Mutating a nanobody against a THAP4-like beta-barrel protein

The target is the THAP4-like heme-binding beta-barrel domain-containing protein from Asticcacaulis.

Target sequence: MYVRAYRSALGLGLSLALMVSVAQPGQAQPAPRPETLQAGLSGRWSGYLEYRDYQSNEAFRLPMVSYMSVAPDTVTVTRLSSFDDGPQTGMVFITTTTLYGDTGATSAMFRKGRVVEVVTDQARVARAVDAVHWTVIFERDGVDGGQESHIRETETRDGDTLTRLKEVKPLGGEDSAYVFRNITVLSRAPSVP

Starting nanobody, with both chains numbered sequentially: QVQLQESGGGLVQAGGSLRLSCAASGTIFRIDIIGWYRQAPGKQREWVAGINDSGHTSYADFVKGRFTISRDNAKNTVFLQMNSLKPEDTAVYYCNRRDDFFFTTDDPWGKGTQVTVSS

The two are predicted to dock like this:
């Protein structure tokens, strides 16, 4: 009768097995959290900020370095960025600290001589193949060049390359398409031996 | 720390011209964008024109062809040349530094400079 006691436990499982022909897709793995992917960026990154005047389409680049880190709380990510604004004006330093919540990301941005700016994005993972191949999209409404706008920032990691594209679309404007504002293009610095 | 001071406003007849100045008391970086804005009585502040460090300019549709923004880096000053002025251009004009690459909140505004266009 040991088989019957075991079959009684399997009997509950057998009832579920008879329903297997209509099995649901509830086996999908949950997408990783944005802050988990962002924490993987810890380290030194270097490259450039590119922007264009979209009337002339002339491209300009500022060399940049960014040191990225995650706080021990695992949900606060900091970027210490420096931009080479040329020999006449020197370095610009911008610090961004981002706190990730359930569906949003709140960032405080610091630059000498400016008021601290706080923005809240909706943050979502658009693609995650693995820890070093992913896309996170940040979206908010805000002001761009004096105009109320939809603002979208798309950050993509492909191995040791990281890009962050900023695009805007005017609220109630004539143009419903997103317009390029800038992109950062960074490469991860090699590990120190 | 950069401080921006507007000047050059005044009373002018319709069809006339004025030149506004925005003098900076500190370093204006190439990444910064300087813009002119205006606020008429009972209306919200609106963007008028902008210039980046490369000298590329942009204008609101309601002033295009009449206003010209320019920058003199040696004088650390941005100018707004306003031609063919209309009574509708009557407003307080402000300049402000904006880094719209990363920042979306306006910095504190100065006193501005009054432009009055009589018909």
């Amino acid at each position: 009768m040991y088989v019957r006691a075991y079959r009684s436990a399997l009997g509950l499982g057998l009832s579920l097995a008879l329903m297997v022909s209509v099995a649901q897709p509830g086996q999908a793995q949950p997408a990783p959290r944005p802050e988990t992917l962002q924490a993987g960026l810890s380290g030194r990154w270097s490259g450039y900020l590119e922007y264009r005047d979209y009337q002339s389409n002339e491209a300009f680049r500022l060399p940049m370095v960014s040191y990225m880190s995650v706080a021990p709380d695992t949900v606060t990510v900091t970027r210490l960025s420096s931009f080479d604004d040329g020999p006449q004006t020197g370095m610009v330093f911008i610090t961004t600290t981002t706190l990730y919540g359930d569906t949003g990301a709140t960032s405080a941005m610091f630059r000498k001589g400016r008021v601290v700016e706080v923005v809240t994005d909706q943050a979502r993972v658009a693609r995650a193949v693995d820890a070093v191949h992913w896309t996170v999209i940040f979206e908010r409404d805000g002001v761009d060049g004096g105009q109320e706008s939809h603002i979208r920032e798309t950050e993509t990691r492909d191995g040791d390359t990281l890009t962050r594209l900023k695009e805007v679309k005017p609220l109630g404007g004539e143009d419903s398409a997103y317009v390029f504002r800038n992109i950062t293009v960074l490469s991860r610095a090699p590990s120190v031996p | 720390q950069v401080q921006l001071q507007e000047s050059g406003g005044g009373l002018v007849q319709a069809g006339g011209s004025l030149r506004l100045s925005c003098a900076a008391s500190g370093t204006i970086f190439r990444i910064d964008i300087i813009g002119w804005y205006r606020q008429a009585p009972g209306k919200q502040r609106e963007w008028v024109a902008g210039i980046n460090d490369s000298g590329h300019t942009s204008y609101a549709d309601f002033v295009k062809g009449r206003f010209t923004i320019s920058r003199d880096n040696a004088k650390n000053t941005v100018f707004l040349q306003m031609n063919s002025l209309k009574p509708e251009d009557t407003a307080v004009y402000y300049c402000n530094r904006r880094d719209d690459f990363f920042f979306t909140t306006d910095d504190p505004w100065g006193k501005g400079t009054q432009v009055t266009v009589s018909s």

Every structure and binding change here is computed, and none is measured.

1. Consider p.Ile31Leu, in CDR1. The starting binder has no reliable placement on the target, so we cannot say what Ile31 touches. Predicted affinity is lowered. The mutant's placement is also uncertain, leaving no contacts to explain why.

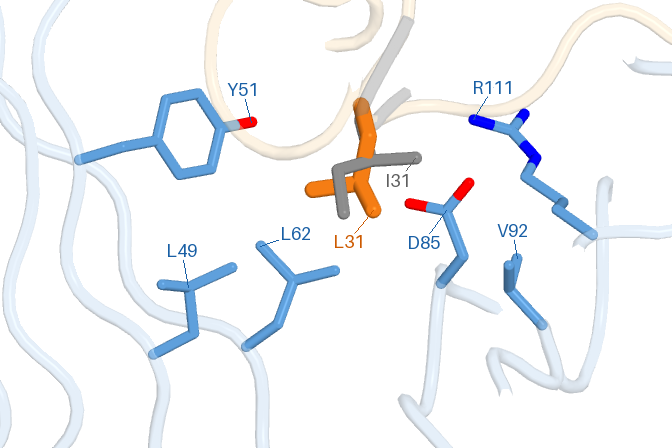
Here is p.Ile31Leu, old side chain gray and new orange, with target residues including Leu62, Asp85 and Val92 in blue. Only one of the repeated predictions is pictured each time, with dashes for its possible hydrogen bonds; some don't hold up in repeat predictions, and the text doesn't count them.

2. When introduced into the starting binder, p.Asp100Tyr, which replaces a CDR3 acid of unknown contacts with an aromatic ring, impairs predicted binding. No dependable pose emerges to suggest a reason.

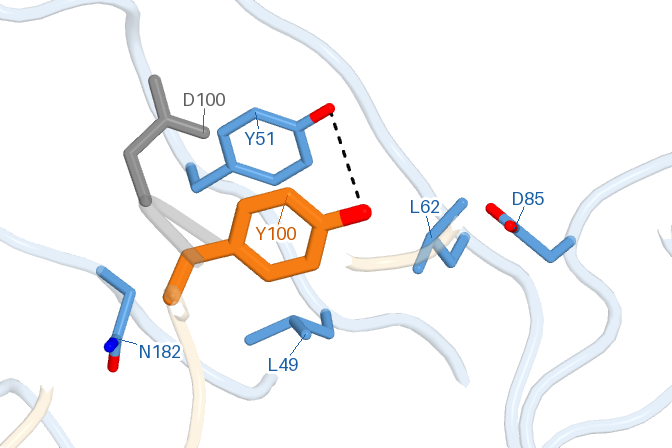
We see p.Asp100Tyr near target Tyr51 and Asn182, with the old binder laid onto the new pose.

3. With p.Pro108Gly, which frees the backbone late in CDR3, where contacts are again unknown, the binder is predicted to hold the target less firmly. Added flexibility may be costly, but that is only a guess.

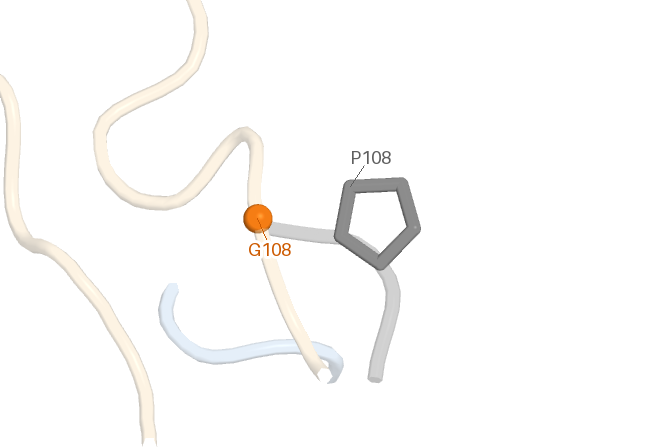
This overlay of the old binder on the new pose shows p.Pro108Gly, with no target residue close enough to draw.

4. Consider p.Asp32Asn in CDR1, with p.Asp99Pro and p.Asp107Arg in CDR3, removing three acids whose partners are unknown. Predicted affinity is lowered. The pose stays unresolved, as does the cause, and the starting sequence remains our working design.

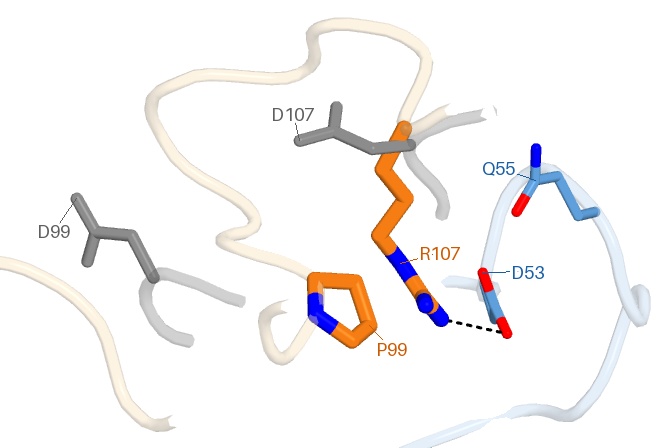
Here are p.Asp99Pro and p.Asp107Arg with target Asp53 and Gln55, the old binder overlaid on the new pose.

5. Now p.Ile31Leu returns, alongside p.Phe102Leu and p.Asp106Gly in CDR3, all at positions without established contacts. Introduced together, they improve predicted binding, and the mutant becomes the working design. A credible pose appears: binder Leu31 rests against target Leu62 and makes a backbone hydrogen bond to target Asp85. Binder Leu102 meets target Met109, and Gly106 grazes target Val115. Since Leu31 alone is unfavorable, the gain presumably requires one or both CDR3 mutations.

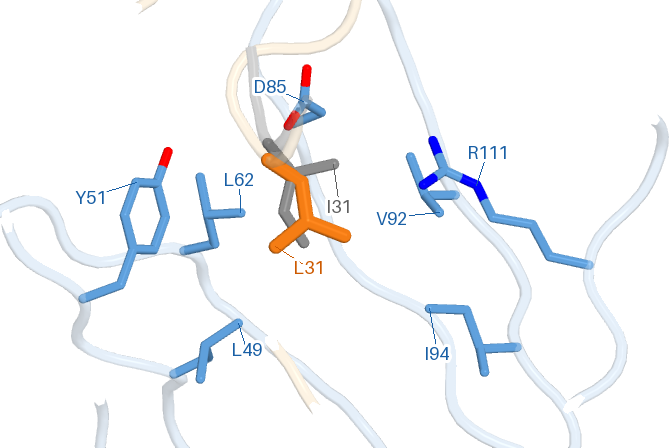
We see p.Ile31Leu among target Leu62, Asp85, Val92 and Ile94.

6. Next come p.Phe29His in CDR1, and p.Leu102Trp and p.Phe103Ala in CDR3. Phe29 lies against target Asp85, Thr89 and Val92; both CDR3 residues touch target Met109, and Phe103 also reaches target Glu117 and Val119. With these mutations, the binder is predicted to hold far less firmly. The pose becomes unreliable, perhaps because hydrophobic packing around Met109 is disrupted, though we cannot separate the three effects.

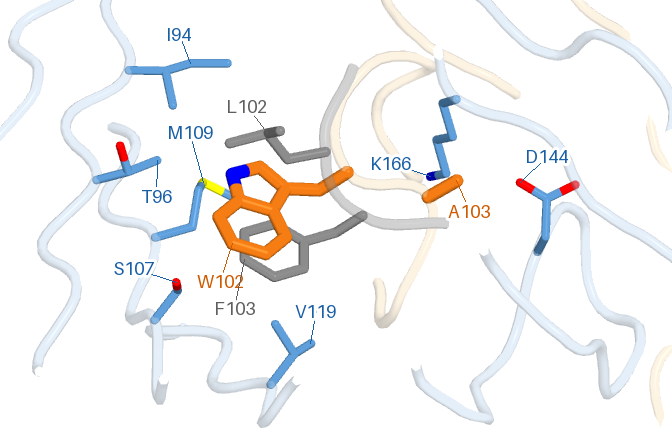
Here are p.Leu102Trp and p.Phe103Ala near target Ile94, Met109 and Val119.

7. Consider p.Arg30Ile in CDR1, where the arginine leans on target Asp85 and hydrogen-bonds to it through the backbone. Predicted affinity is greatly lowered. The mutant has no trustworthy placement, suggesting that this working design depends on its arginine to settle the loop.

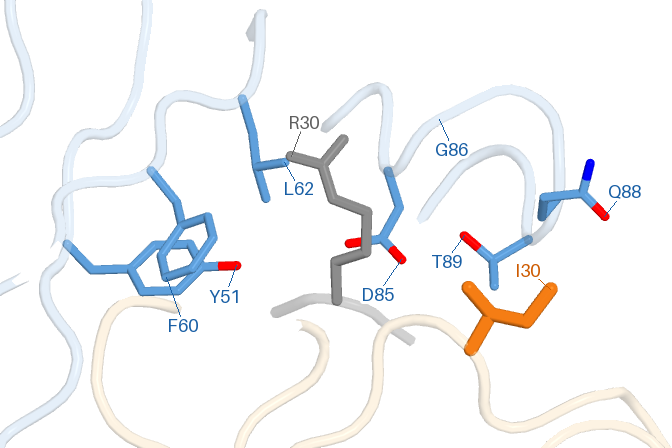
The p.Arg30Ile mutant is laid onto the earlier pose, near target Leu62 and Asp85.

8. Take p.Phe29Thr in CDR1 with p.Asp100Val and p.Phe101Tyr in CDR3. Phe29 touches target Asp85, Thr89 and Val92. Asp100 meets target Arg181 but sits near the like-charged target Asp144. Phe101 contacts target Leu49, Phe83 and Thr184, its backbone bonding to Asn182. Introduced together, the mutations improve predicted binding and are carried forward.

The pose shifts. Thr29 hydrogen-bonds to target Arg111, while Val100 lies against target Tyr51 and bonds through its backbone to Asn182. Tyr101 adds target Ile94 to the old ring's contacts. Binder Leu31 gains target Phe83 and Ile94 but loses its bond to Asp85. Reduced repulsion and fuller hydrophobic packing may both contribute.

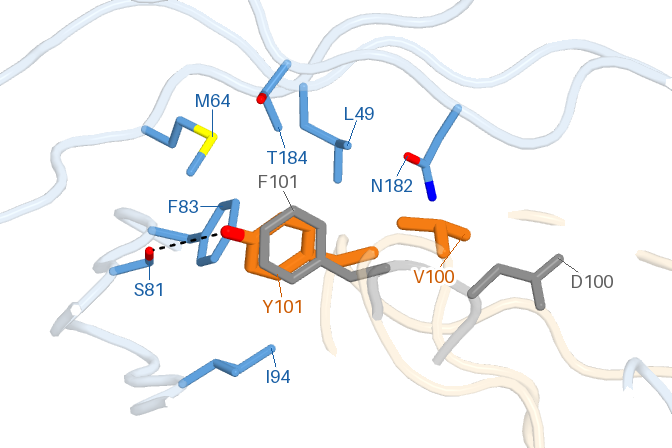
We see p.Phe101Tyr and p.Asp100Val with target Leu49, Phe83, Ile94 and Asn182.

9. In CDR3, Asp107 forms a salt bridge with target Arg114. With p.Asp107Asn, the binder is predicted to hold less firmly. Asn107 finds no lasting partner, and contacts rearrange elsewhere, including loss of the bond from binder Tyr101 to target Asn182. Because the amide is nearly the acid's size, the missing charge is the likely cause.

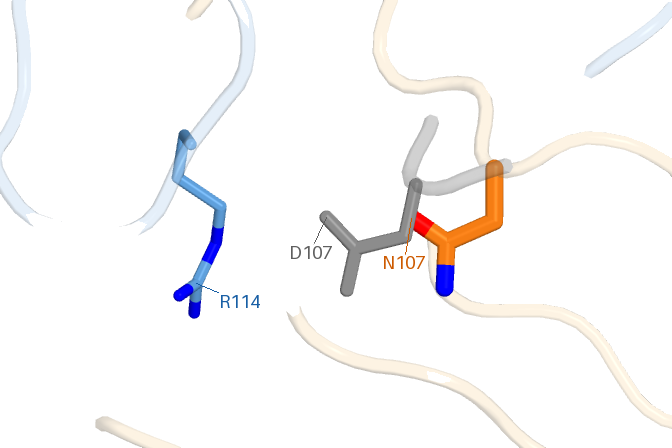
Here is p.Asp107Asn beside target Arg114.

10. Consider p.Tyr101Met, replacing the CDR3 ring nestled among target Leu49, Phe83, Ile94 and Thr184. Predicted affinity is sharply lowered. Methionine keeps the hydrophobic partners but loses Thr184 and the backbone bond to target Asn182. A flexible chain probably cannot fill this site and position the backbone as a ring does.

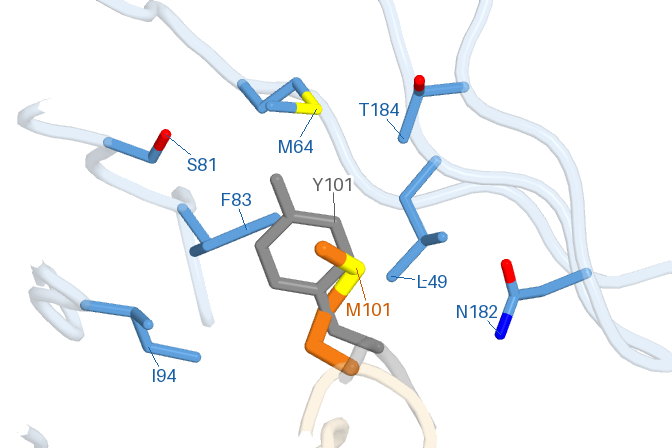
We see p.Tyr101Met among target Leu49, Phe83, Asn182 and Thr184.

11. Now take p.Leu31Phe, p.Tyr59Ile and p.Gly106Lys, one in each CDR. Leu31 contacts target Leu62, Phe83, Val92, Ile94 and Arg111; Tyr59's backbone bonds to target Gln55; Gly106 brushes target Arg114. Introduced together, they severely impair predicted binding. Phe31 still finds hydrophobic partners, but Ile59 and Lys106 make no stable contact, and binder Asp32 loses its salt bridge to target Arg111. The larger ring may displace CDR1, and lysine may be unwelcome near Arg114.

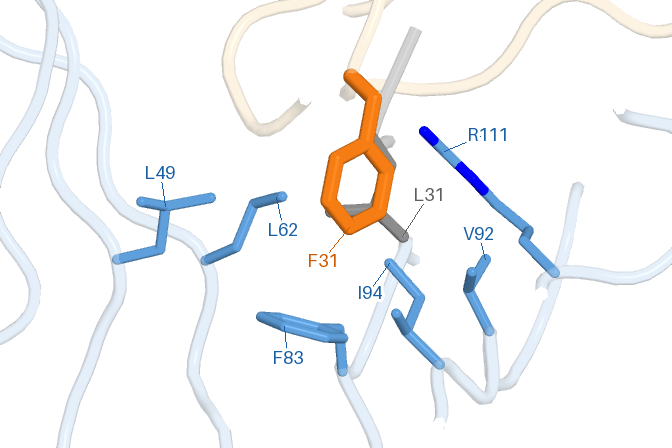
Here is p.Leu31Phe among target Leu62, Phe83, Ile94 and Arg111.

12. Within CDR3, we have p.Tyr101Glu, p.Thr105Asn and p.Asp107Tyr. Tyr101 occupies the site around target Phe83, Thr105 hydrogen-bonds to target Arg114 and Glu117, and Asp107 pairs with that arginine. With these mutations, the binder is predicted to hold far less firmly. No reliable pose survives. Putting charge in a hydrophobic site while removing a salt bridge is a plausible explanation.

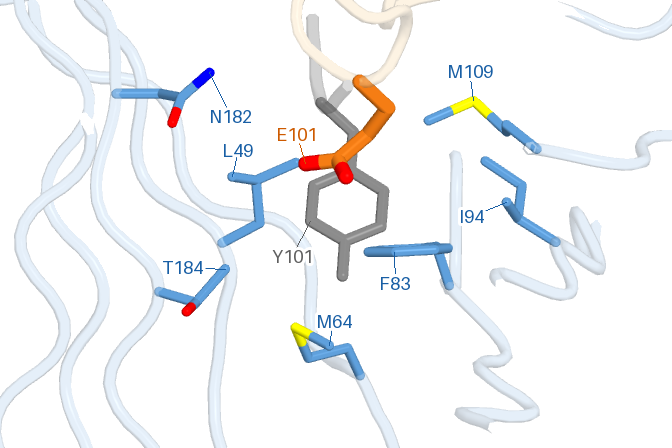
We see p.Tyr101Glu with target Leu49, Phe83 and Ile94.

13. Consider p.Leu31Ile, p.Ser58Tyr and p.Tyr101Phe. Binder Leu31 and Tyr101 share target Phe83 and Ile94, while Ser58, in CDR2, only skims target Asp53 and Gln55. Predicted affinity is lowered. In a shifted pose, Tyr58 spreads across target Tyr51 through Tyr54, Phe101 retains the aromatic site, and Ile31 lacks contact with target Ile94. Binder Asp99 loses its salt bridge to target Arg111, and binder Phe103 leaves target Met109 and Glu117. These losses may outweigh the added packing.

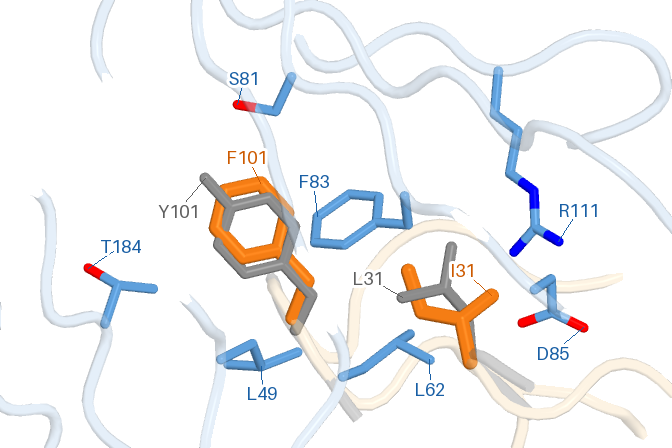
Here are p.Tyr101Phe and p.Leu31Ile near target Leu49, Leu62 and Phe83.

14. Next are p.Leu31Asn in CDR1, and p.Phe103Tyr and p.Thr104Asn in CDR3. Leu31 sits in the target's hydrophobic patch, Phe103 covers target Met109 and Glu117, and Thr104 lightly contacts target Glu117, Val143, Gly145 and Lys166. Introduced together, the mutations greatly impair predicted binding. The placement becomes uncertain, possibly because polar groups now occupy positions suited to nonpolar packing.

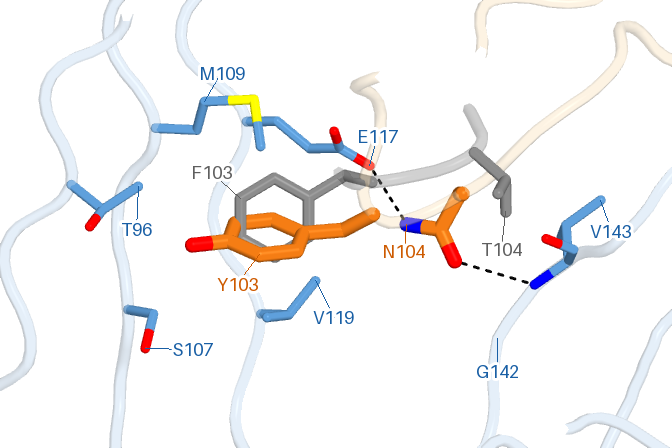
We see p.Phe103Tyr and p.Thr104Asn near target Met109, Glu117 and Val143.

15. We return to p.Arg30Ile in CDR1. The arginine now touches target Leu62 and Asp85 and hydrogen-bonds to the backbone of target Asp84. With isoleucine, the binder is predicted to hold more firmly, and this becomes the working design. Ile30 gives up the Asp84 bond but keeps both packing partners and a backbone bond to Asp85; binder Gln1 gains target Arg114. Isoleucine may suit Leu62 in the shifted pose. The reversal from mutant 7 depends on the mutations at binder positions 29, 100 and 101, the only differences between the two backgrounds.

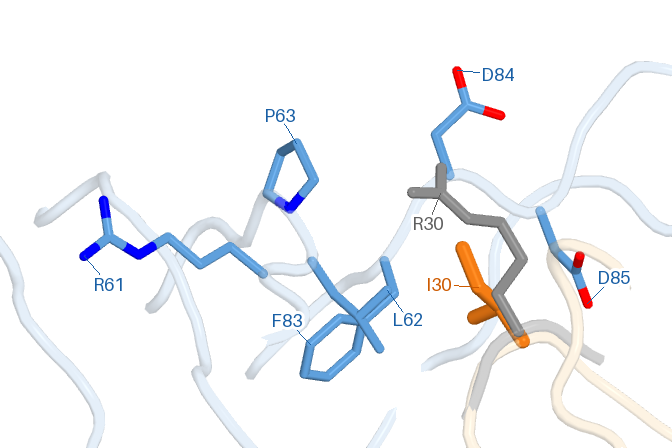
Here is p.Arg30Ile beside target Leu62, Asp84 and Asp85.

16. Consider p.Ile33Val, p.Asp53Ser and p.Thr105Asp, one per CDR. Ile33 touches target Tyr51, binder Asp53 sits near the like-charged target Asp85, and Thr105's backbone bonds to target Glu117. Predicted affinity is neither appreciably raised nor lowered, so the working design stands. Val33 keeps its partner and Ser53 removes a repulsion. Asp105 hydrogen-bonds to target Tyr54 and Gly145 but approaches another acid, target Asp144. Gains and costs may cancel.

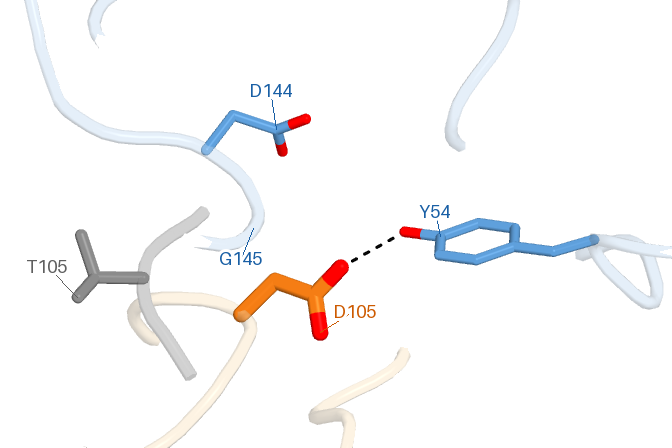
We see p.Thr105Asp with target Tyr54, Asp144 and Gly145, the old binder overlaid on the new pose.

The best design is therefore mutant 15, carrying p.Phe29Thr, p.Arg30Ile, p.Ile31Leu, p.Asp100Val, p.Phe101Tyr, p.Phe102Leu and p.Asp106Gly. It is predicted to bind far better than the start, through a confidently modelled interface.

Its sequence: QVQLQESGGGLVQAGGSLRLSCAASGTITILDIIGWYRQAPGKQREWVAGINDSGHTSYADFVKGRFTISRDNAKNTVFLQMNSLKPEDTAVYYCNRRDVYLFTTGDPWGKGTQVTVSS

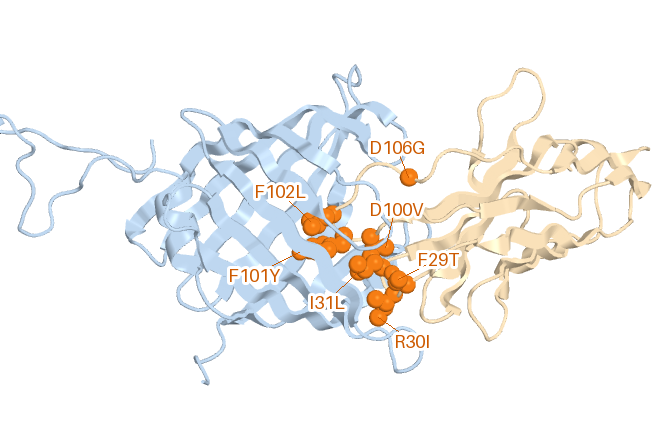
The whole complex shows the target in pale blue and the binder in pale orange, with side chains changed from the start as orange spheres.

So what does this target want? The predictions favor a hydrophobic center built from two binder loops: an aromatic ring at 101 and leucine at 31, sharing target Phe83 and Ile94, with the backbone at binder positions 100 and 101 bonded to target Asn182. Around it, binder Val100 meets target Tyr51, and binder Leu102 and Phe103 cover target Met109. Isoleucine at 30 is favored with binder Thr29, Val100 and Tyr101 in place, and strongly disfavored before that combination arrives.

The predictions also favor acids facing target Arg111 and Arg114. Binder Asp32 and Asp99 supply the final salt bridges, and Asp107 is preferred over asparagine, although its own bridge is not evident in the final model.

They argue against giving up the ring at binder position 101. More tentatively, since these mutations come in groups, they advise against bulky or polar residues at 31, disturbing the hydrophobic pair at 102 and 103, and placing an acid beside target Asp144.